A binder at this site must cover a β-sheet face where hydrophobic side chains lie among glutamates and arginines, with a loop alongside. Burying the nonpolar surface can pay, but any charge stripped of water needs a partner. The target is a Bacillota sequence annotated as acyl-ACP--UDP-N-acetylglucosamine O-acyltransferase, possibly a single domain, and the binder is an antibody Fv.

Target: MKEYEVVHEIFNQCSGNQMRDVFIEETEIADLEAYVTSRHQDKDFTFEREDLADGTVIYHVNTSGILQRYTFTEL

Starting Fv: VH: QVQLVQSGAEVKKPGASVKVSCKGSGYTFTNYIMHWVRQAPGQRLEWIGEILVKKRYAKYNQKFKGRVTLTVDISASTAYMELSSLRSEDTAVYYCAREVDEIDEDIWGQGTLVTVSS VL: DVVMTQSPLSLPVTPGEPASISCRSSQSLVILGVNNFLNWYLQKPGQSPQLLIYGISNRDSGVPDRFSGSGSGTDFTLKISRVEAEDVGVYYCMQSAYYPFTFGQGTKVEIK

Co-folded model of the target and the binder:
């Protein structure tokens, strides 16, 4: 278990605009992928992982046509 | 009358640091992401990073590899970009820009020229 | 980093005629079937950049309808249906699909 700052971004696609709803929490996580997948139960759920050079991990998520992003920064 | 007003031009020697301020007015400062972008003479725009003002959470372009720090003073509605270990190639105009949303228009500061010369 | 390549880099135009600017990315900007991570900016002489087009094809508030954007994947286009004298400046595309966000080299539009 490691402690992470998690930034969850939800892109508003209604207007074709790249606006984001942003939620931030600090929590202990053992498995980043499980953290993401447990929060999305729709059958149209897809995701991909992006690793940044500084060790930050981003999960891109699409659920029912809504793109989202989880950014994990180890604390 | 949403505005981003940046601090004045600076001249620095190699190895020094610079701290550019960006004061927001006419909107709720904590509700937006602030971006920083620079433009060296005759060069393209370059994204430096962004800060989620309410949470003081910053993401950086790794090109700057620990030389840049983004901060905010919420009580002063002011964002700061500090760049250390300056080099001649850091000579540029530095801009702050507020994250656009579907209701609000794109807003940029007027730019701050930082000149690094020996 | 995603490399954004614009062409042409210089575009002399006659007022009243159309103009077209190309922008290509070194990798697809489609993430999980979503293709809207491309913006266009105009930097008029002596000014800060200003947003023209967001999400490939959406005009920002107050932008004239002579400006239009299109494209997908790796190929994007900004069109000006009838260039006016006020349209001079440097046009930049920018991708926001992958960190770090990156800009094209710019296309200088000027009256010939």
């Amino acid at each position: 278990m490691k402690e992470y700052e998690v930034v969850h971004e939800i892109f508003n696609q209604c207007s074709g605009n790249q606006m984001r709803d942003v939620f931030i929490e600090e929590t202990e996580i053992a498995d980043l992928e499980a953290y993401v997948t447990s929060r999305h139960q729709d059958k149209d759920f897809t995701f991909e992982r992006e690793d940044l050079a500084d060790g930050t991990v981003i999960y891109h998520v699409n659920t029912s046509g809504i793109l989202q992003r989880y950014t994990f920064t180890e604390l | 009358q949403v505005q981003l007003v940046q601090s004045g031009a600076e001249v620095k020697k190699p190895g020094a640091s610079v701290k550019v301020s960006c004061k927001g007015s006419g909107y709720t400062f904590t509700n937006y992401i602030m971006h920083w972008v620079r433009q060296a003479p005759g060069q393209r725009l370059e994204w430096i990073g962004e800060i989620l003002v309410k949470k003081r959470y910053a993401k950086y372009n790794q090109k700057f590899k620990g030389r840049v720090t983004l901060t905010v003073d919420i009580s002063a509605s002011t964002a700061y970009m500090e760049l250390s270990s300056l080099r001649s190639e850091d000579t540029a105009v530095y801009y702050c820009a507020r994250e656009v949303d579907e209701i609000d228009e794109d807003i940029w500061g007027q730019g701050t020229l930082v000149t690094v010369s020996s | 980093d995603v490399v954004m390549t614009q062409s042409p880099l210089s575009l002399p135009v006659t007022p009243g005629e159309p103009a077209s600017i190309s922008c290509r990315s070194s990798q697809s900007l489609v993430i999980l079937g979503v293709n809207n991570f491309l913006n266009w900016y105009l930097q008029k002489p002596g000014q800060s950049p200003q947003l023209l087009i967001y999400g490939i094809s959406n005009r920002d508030s107050g932008v004239p309808d002579r400006f239009s954007g299109s494209g997908s994947g790796t190929d994007f286009t900004l069109k000006i249906s009838r260039v006016e004298a006020e349209d001079v400046g440097v046009y930049y595309c920018m991708q926001s699909a992958y960190y770090p966000f990156t800009f094209g080299q710019g296309t200088k539009v000027e009256i010939k």

Every structure here, and every gain, loss or neutral effect, is estimated by computation rather than measured. H: and L: mark the heavy and light chains, each numbered sequentially, and target residues have no prefix. Each design is compared with the parent sequence, the best so far, which changes only when replacements are carried forward.

## Design 1

L:Phe37 rests on Leu67, while L:Gly55 and L:Ser96 have no steady target contact. What does L:Phe37Leu/L:Gly55Asp/L:Ser96Arg do?

It is predicted to be tolerated, without gain. L:Leu37 only grazes Leu67, which L:Leu32 no longer packs against, and L:Arg96 brushes Phe11 and Met19. Some packing on Leu67 appears dispensable.

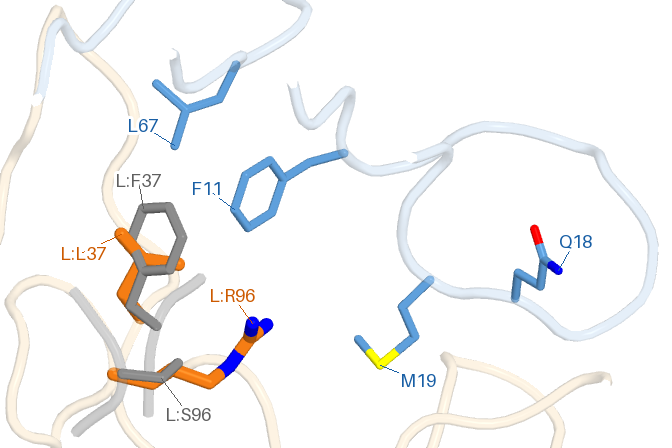
L:Ser96Arg and L:Phe37Leu, with old side chains gray and new ones orange, are shown with target Phe11, Met19 and Leu67 in blue. The close-ups each come from a single predicted structure, whose polar contacts are dashed; a bond that most other predictions lack is treated as absent in the text.

## Design 2

H:Leu52 lies against Val22, and L:Val34 against Leu67. How does H:Leu52Lys/L:Val34Leu fare?

It is inferior by the score. No reliable pose emerges, so contacts cannot explain why, though a charge beside nonpolar Val22 may be costly.

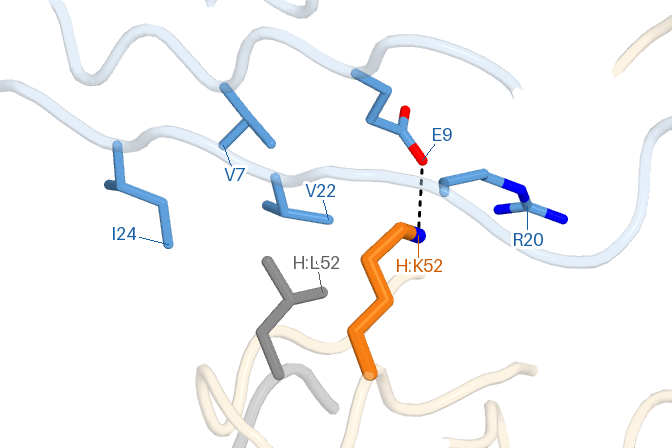
H:Leu52Lys is shown with Val7, Arg20 and Val22.

## Design 3

H:Tyr57 covers Val7, and H:Asp101 grazes Asn17. L:Leu32 nestles among Thr46, Phe47, Glu48, His60, Val61, Asn62 and Leu67, its backbone hydrogen-bonded to Asn62. What follows from H:Tyr57Phe/H:Asp101Ser/L:Leu32Arg?

The combination is predicted to be severely damaging, and the complex cannot be modelled confidently. A long, charged arginine in leucine's snug site is the likeliest cause, although it is not tested alone.

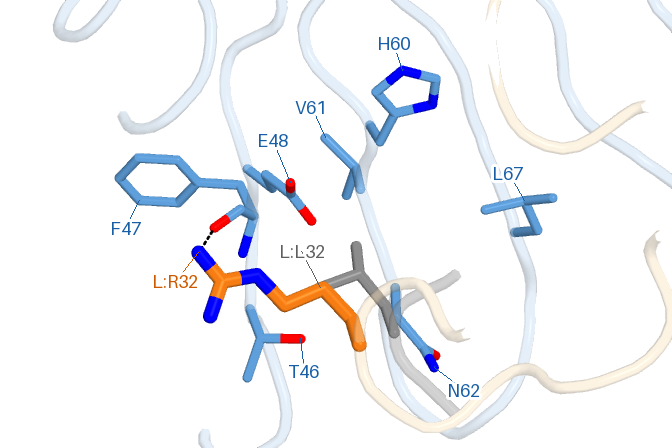
L:Leu32Arg is shown with Phe47, His60, Asn62 and Leu67.

## Design 4

H:Glu99, in CDR-H3, forms a salt bridge with Arg20, and L:Val34 touches Leu67. What is the effect of H:Glu99Tyr/L:Val34Gly?

The pair is predicted to be damaging. Without a dependable pose, losing the charge pair and losing valine's packing both remain possible reasons.

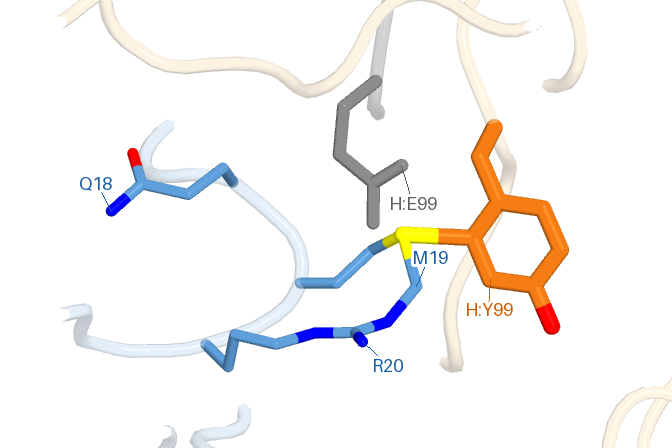
H:Glu99Tyr is drawn with Gln18, Met19 and Arg20.

## Design 5

L:Leu32 occupies its site by Phe47 and His60, L:Asn36 skims Gly16, and L:Gly55 has no steady partner. How does L:Leu32Tyr/L:Asn36His/L:Gly55Glu compare?

By the score it is far inferior, and its placement is uncertain. Tyrosine may be too bulky for the space that leucine fills.

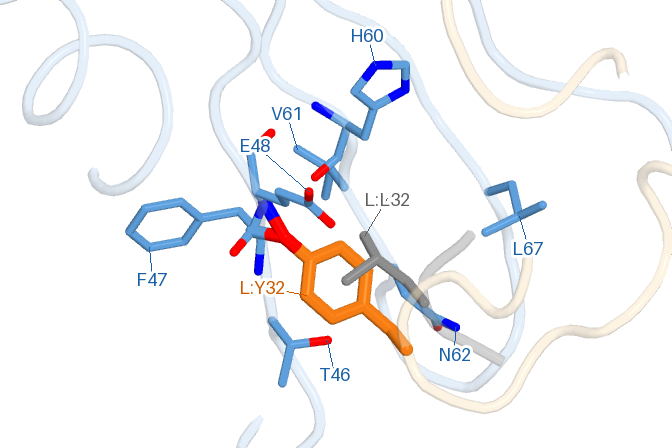
L:Leu32Tyr is drawn with Phe47, His60, Asn62 and Leu67.

## Design 6

Neither L:Leu38 nor L:Gly55 steadily contacts the target. Does L:Leu38Arg/L:Gly55Arg matter?

Together the replacements are predicted to be tolerated. L:Arg38 finds no partner and L:Arg55 merely brushes Gln13, Gly16, Asn17 and Gln18, probably too lightly to count.

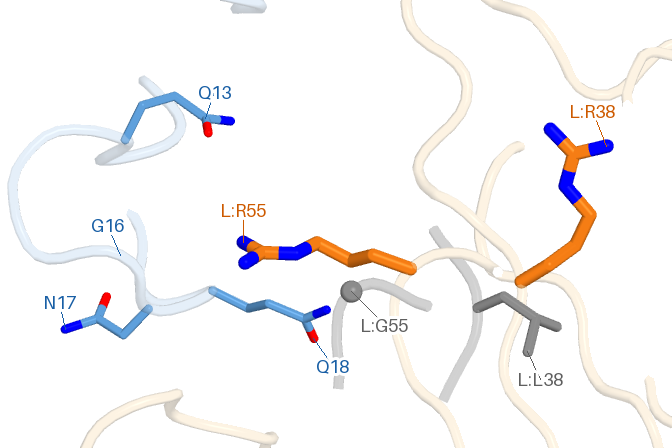
L:Gly55Arg and L:Leu38Arg appear with Gln13, Gly16, Asn17 and Gln18.

## Design 7

H:Leu52 sits on Val22, and the framework residue L:Tyr54 just reaches Ser15. What happens with H:Leu52Phe/L:Tyr54Phe?

This design is superior by the score and is carried forward. H:Phe52 still covers Val22, while L:Phe54 settles on Ser15 and Gly16. Hydrogen bonds appear from H:Tyr57 to Glu5, L:Asn36 to Gln13 and L:Tyr99 to Arg20. Either nonpolar ring may improve the overall seating.

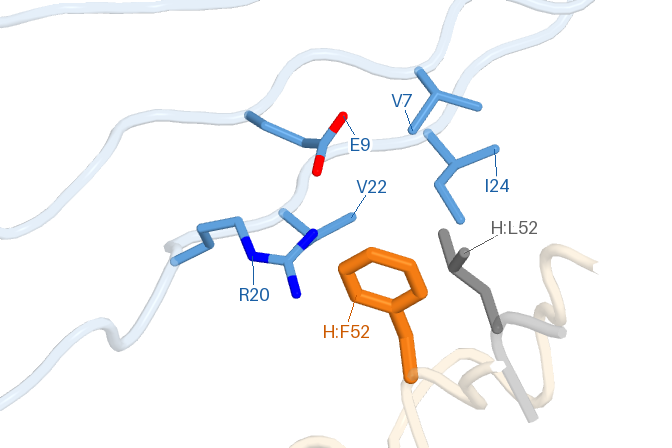
H:Leu52Phe appears with Val7, Arg20 and Val22.

## Design 8

H:Lys59 pairs with Glu9 but lies near the like charge of Arg69, and L:Asn36 hydrogen-bonds to Gln13. What comes of H:Lys59Val/L:Asn36Val?

The design is about level with the parent sequence by the score. H:Val59 loses steady contact, and L:Val36 meets Gly16. Removing an attraction and a repulsion together may roughly cancel.

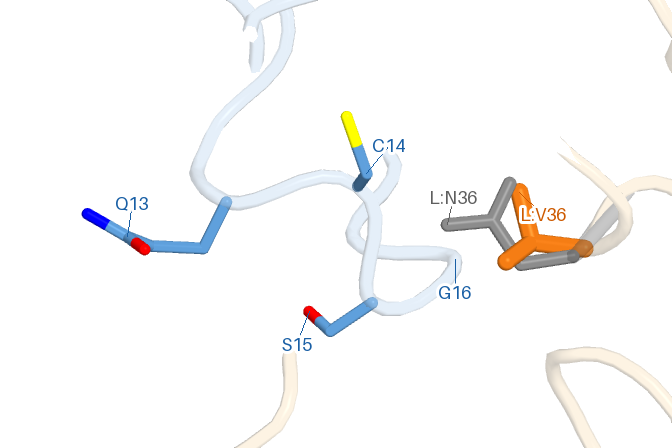
L:Asn36Val is shown with Gln13 through Gly16.

## Design 9

H:Glu102 hydrogen-bonds to Ser15 and Asn17, while L:Tyr98, in CDR-L3, leans on Glu50. How does H:Glu102Ile/L:Tyr98Arg fare?

It is predicted to be strongly advantageous, and both replacements are carried forward. L:Arg98 forms salt bridges with Glu48 and Glu50, whereas H:Ile102 has no steady contact. A cation matched to that acidic pair is the likeliest explanation, though the two effects are not separated.

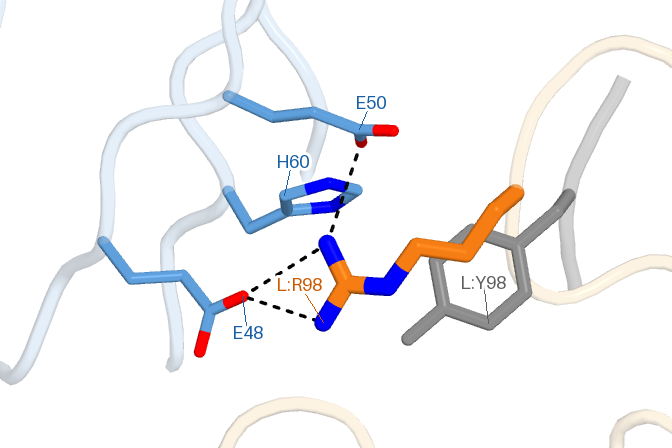
L:Tyr98Arg is shown with Glu48, Glu50 and His60.

## Design 10

L:Ile31 lies on His60 and Leu67. L:Tyr99 presses against Ile58 and Arg69, hydrogen-bonding to the latter. What does L:Ile31Ser/L:Tyr99Gln do?

The result is far inferior by the score. L:Ser31 hardly reaches Leu67, and L:Gln99 only skims Arg20 and Arg69. The smaller polar side chains probably leave the sheet poorly covered.

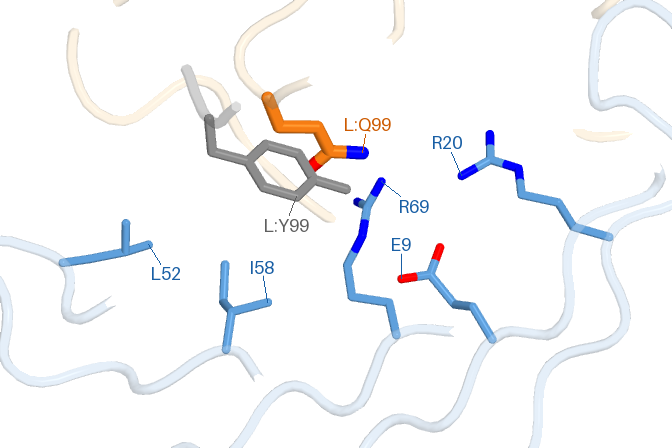
L:Tyr99Gln is drawn with Arg20, Ile58 and Arg69.

## Design 11

H:Glu99 pairs with Arg20, and L:Arg98 with Glu48 and Glu50. What follows from H:Glu99Tyr/L:Arg98Tyr?

The change is predicted to be highly damaging. Both tyrosines make only glancing contacts. H:Asp101 picks up a salt bridge to Arg20, but apparently cannot make up for those lost.

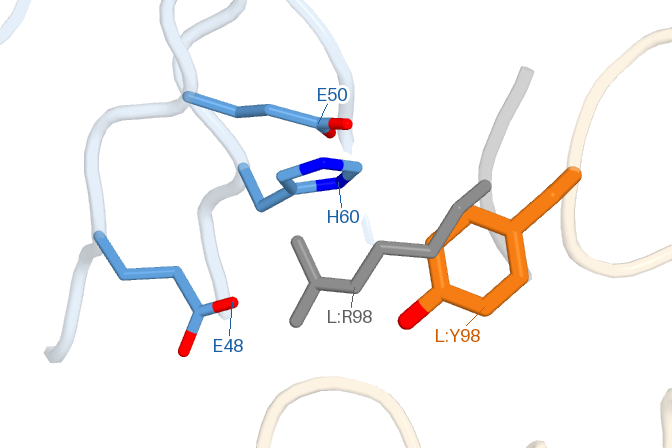
L:Arg98Tyr is drawn with Glu48, Glu50 and His60.

## Design 12

H:Asp101 hydrogen-bonds to the backbone of Gln18, while H:Glu105 and L:Asn35 lack steady contacts. How does H:Asp101Lys/H:Glu105Leu/L:Asn35Asp compare?

It is predicted to be advantageous and is carried forward. H:Lys101 lies along Gln18 with a backbone-to-backbone hydrogen bond, while the other two positions still lack partners. H:Ile102 and L:Phe37 now pack against Phe11, suggesting that CDR-H3 seats better.

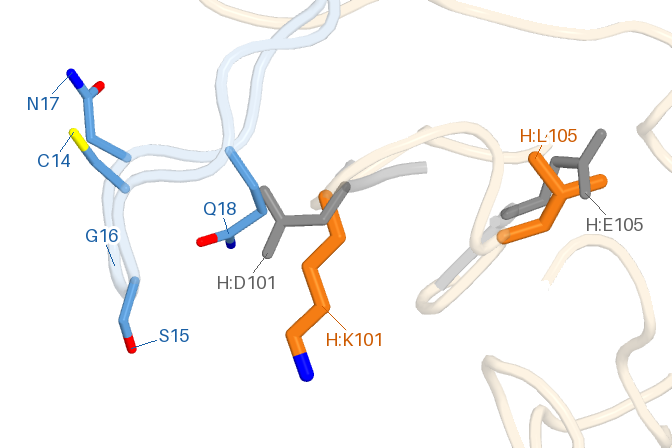
H:Asp101Lys and H:Glu105Leu appear with Cys14 through Gln18.

## Design 13

With H:Glu99 paired to Arg20 and H:Ile102 against Phe11, what is the effect of H:Glu99Tyr/H:Ile102Glu?

By the score, the design is far inferior. H:Tyr99 contacts Met19 and hydrogen-bonds to Arg20, H:Glu102 barely reaches Asn12 and Gln13, and L:Phe37 leaves Phe11. A neutral hydrogen bond seems poor compensation for a salt bridge and nonpolar packing.

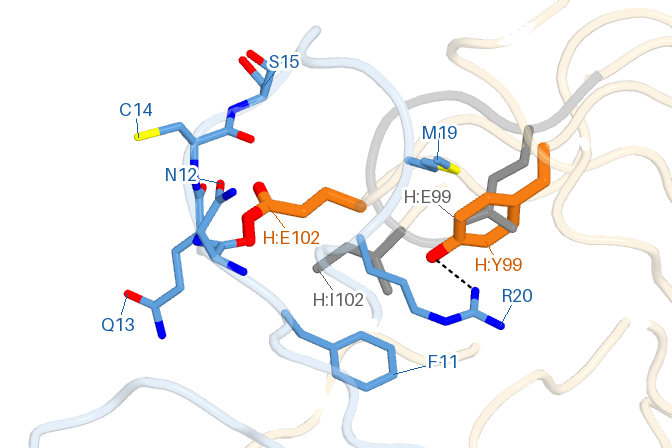
H:Ile102Glu and H:Glu99Tyr appear with Phe11, Met19 and Arg20.

## Design 14

H:Phe52 covers Val22 and Arg20, the salt-bridge partner of H:Glu99. What happens with H:Phe52Trp/H:Glu99Trp?

The pair is predicted to be very damaging. H:Trp52 keeps both contacts and adds Glu9, while H:Trp99 lies on Met19 and Arg20. Added packing apparently cannot replace the charge pair, and the larger rings may crowd the site.

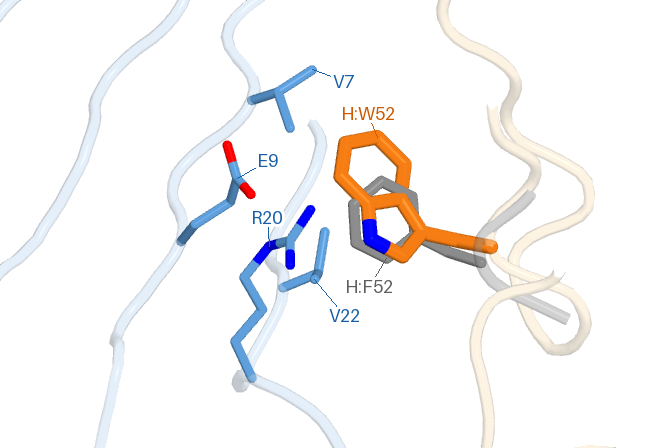
H:Phe52Trp is shown with Glu9, Arg20 and Val22.

## Design 15

H:Tyr32 has no steady contact, H:Lys55 touches Ile24, and H:Ile102 touches Phe11. How does H:Tyr32Gly/H:Lys55Tyr/H:Ile102Glu fare?

It is inferior by the score. H:Tyr55 covers Val22 and Ile24 and hydrogen-bonds to the Val22 backbone, and H:Gly32 brushes Met19. However, H:Glu102 gives up Phe11 and H:Glu50 loses its salt bridge to Arg20, which may outweigh those gains.

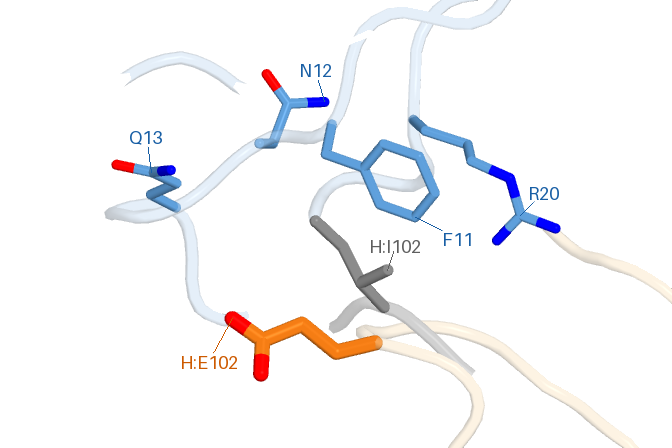
H:Ile102Glu is shown with Phe11, Asn12 and Gln13.

## Design 16

H:Asn31 grazes Met19, H:Val100 has no steady partner, and L:Phe37 spans Phe11 and Leu67. What comes of H:Asn31Asp/H:Val100Ala/L:Phe37Trp?

The set is predicted to be damaging. L:Trp37 keeps both partners, and the new heavy-chain residues touch the target only faintly. L:Ile31 loses Leu67, hinting at crowding, but the contacts explain little.

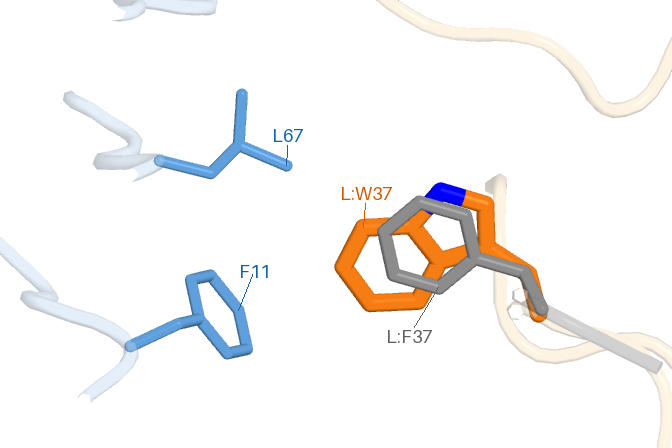
L:Phe37Trp is drawn with Phe11 and Leu67.

## What the predictions favor

Design 12 is the best overall. It carries the replacements of designs 7, 9 and 12, is far superior to the start by the score, and has a confidently modelled interface.

Final Fv: VH: QVQLVQSGAEVKKPGASVKVSCKGSGYTFTNYIMHWVRQAPGQRLEWIGEIFVKKRYAKYNQKFKGRVTLTVDISASTAYMELSSLRSEDTAVYYCAREVKIIDLDIWGQGTLVTVSS VL: DVVMTQSPLSLPVTPGEPASISCRSSQSLVILGVDNFLNWYLQKPGQSPQLLIFGISNRDSGVPDRFSGSGSGTDFTLKISRVEAEDVGVYYCMQSARYPFTFGQGTKVEIK

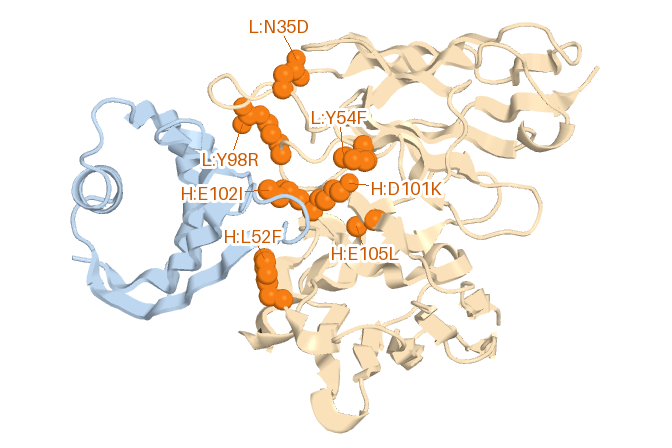
The final complex has the target pale blue, the binder pale orange and side chains that differ from the start as orange spheres.

Because replacements come in groups, the preference at each position is an inference. The predictions favor matched charges: acidic H:Glu99 and H:Glu50 at Arg20, and basic L:Arg98 at Glu48 and Glu50. The H:Lys59 salt bridge, close to Arg69, appears less important.

They also favor nonpolar side chains of fitting size. L:Leu32 fills the site by Phe47 and His60, L:Ile31 covers His60 and Leu67, and H:Ile102 meets Phe11. Aromatic rings suit the target's arginines, with H:Phe52 across Arg20 and Val22 and L:Tyr99 against Arg69. Peripheral L:Gly55 appears able to take either charge.

The predictions disfavor designs that put an aromatic ring in place of H:Glu99, arginine or tyrosine in place of L:Leu32, a charge in place of H:Phe52 or H:Ile102, or smaller polar residues in place of L:Ile31 and L:Tyr99.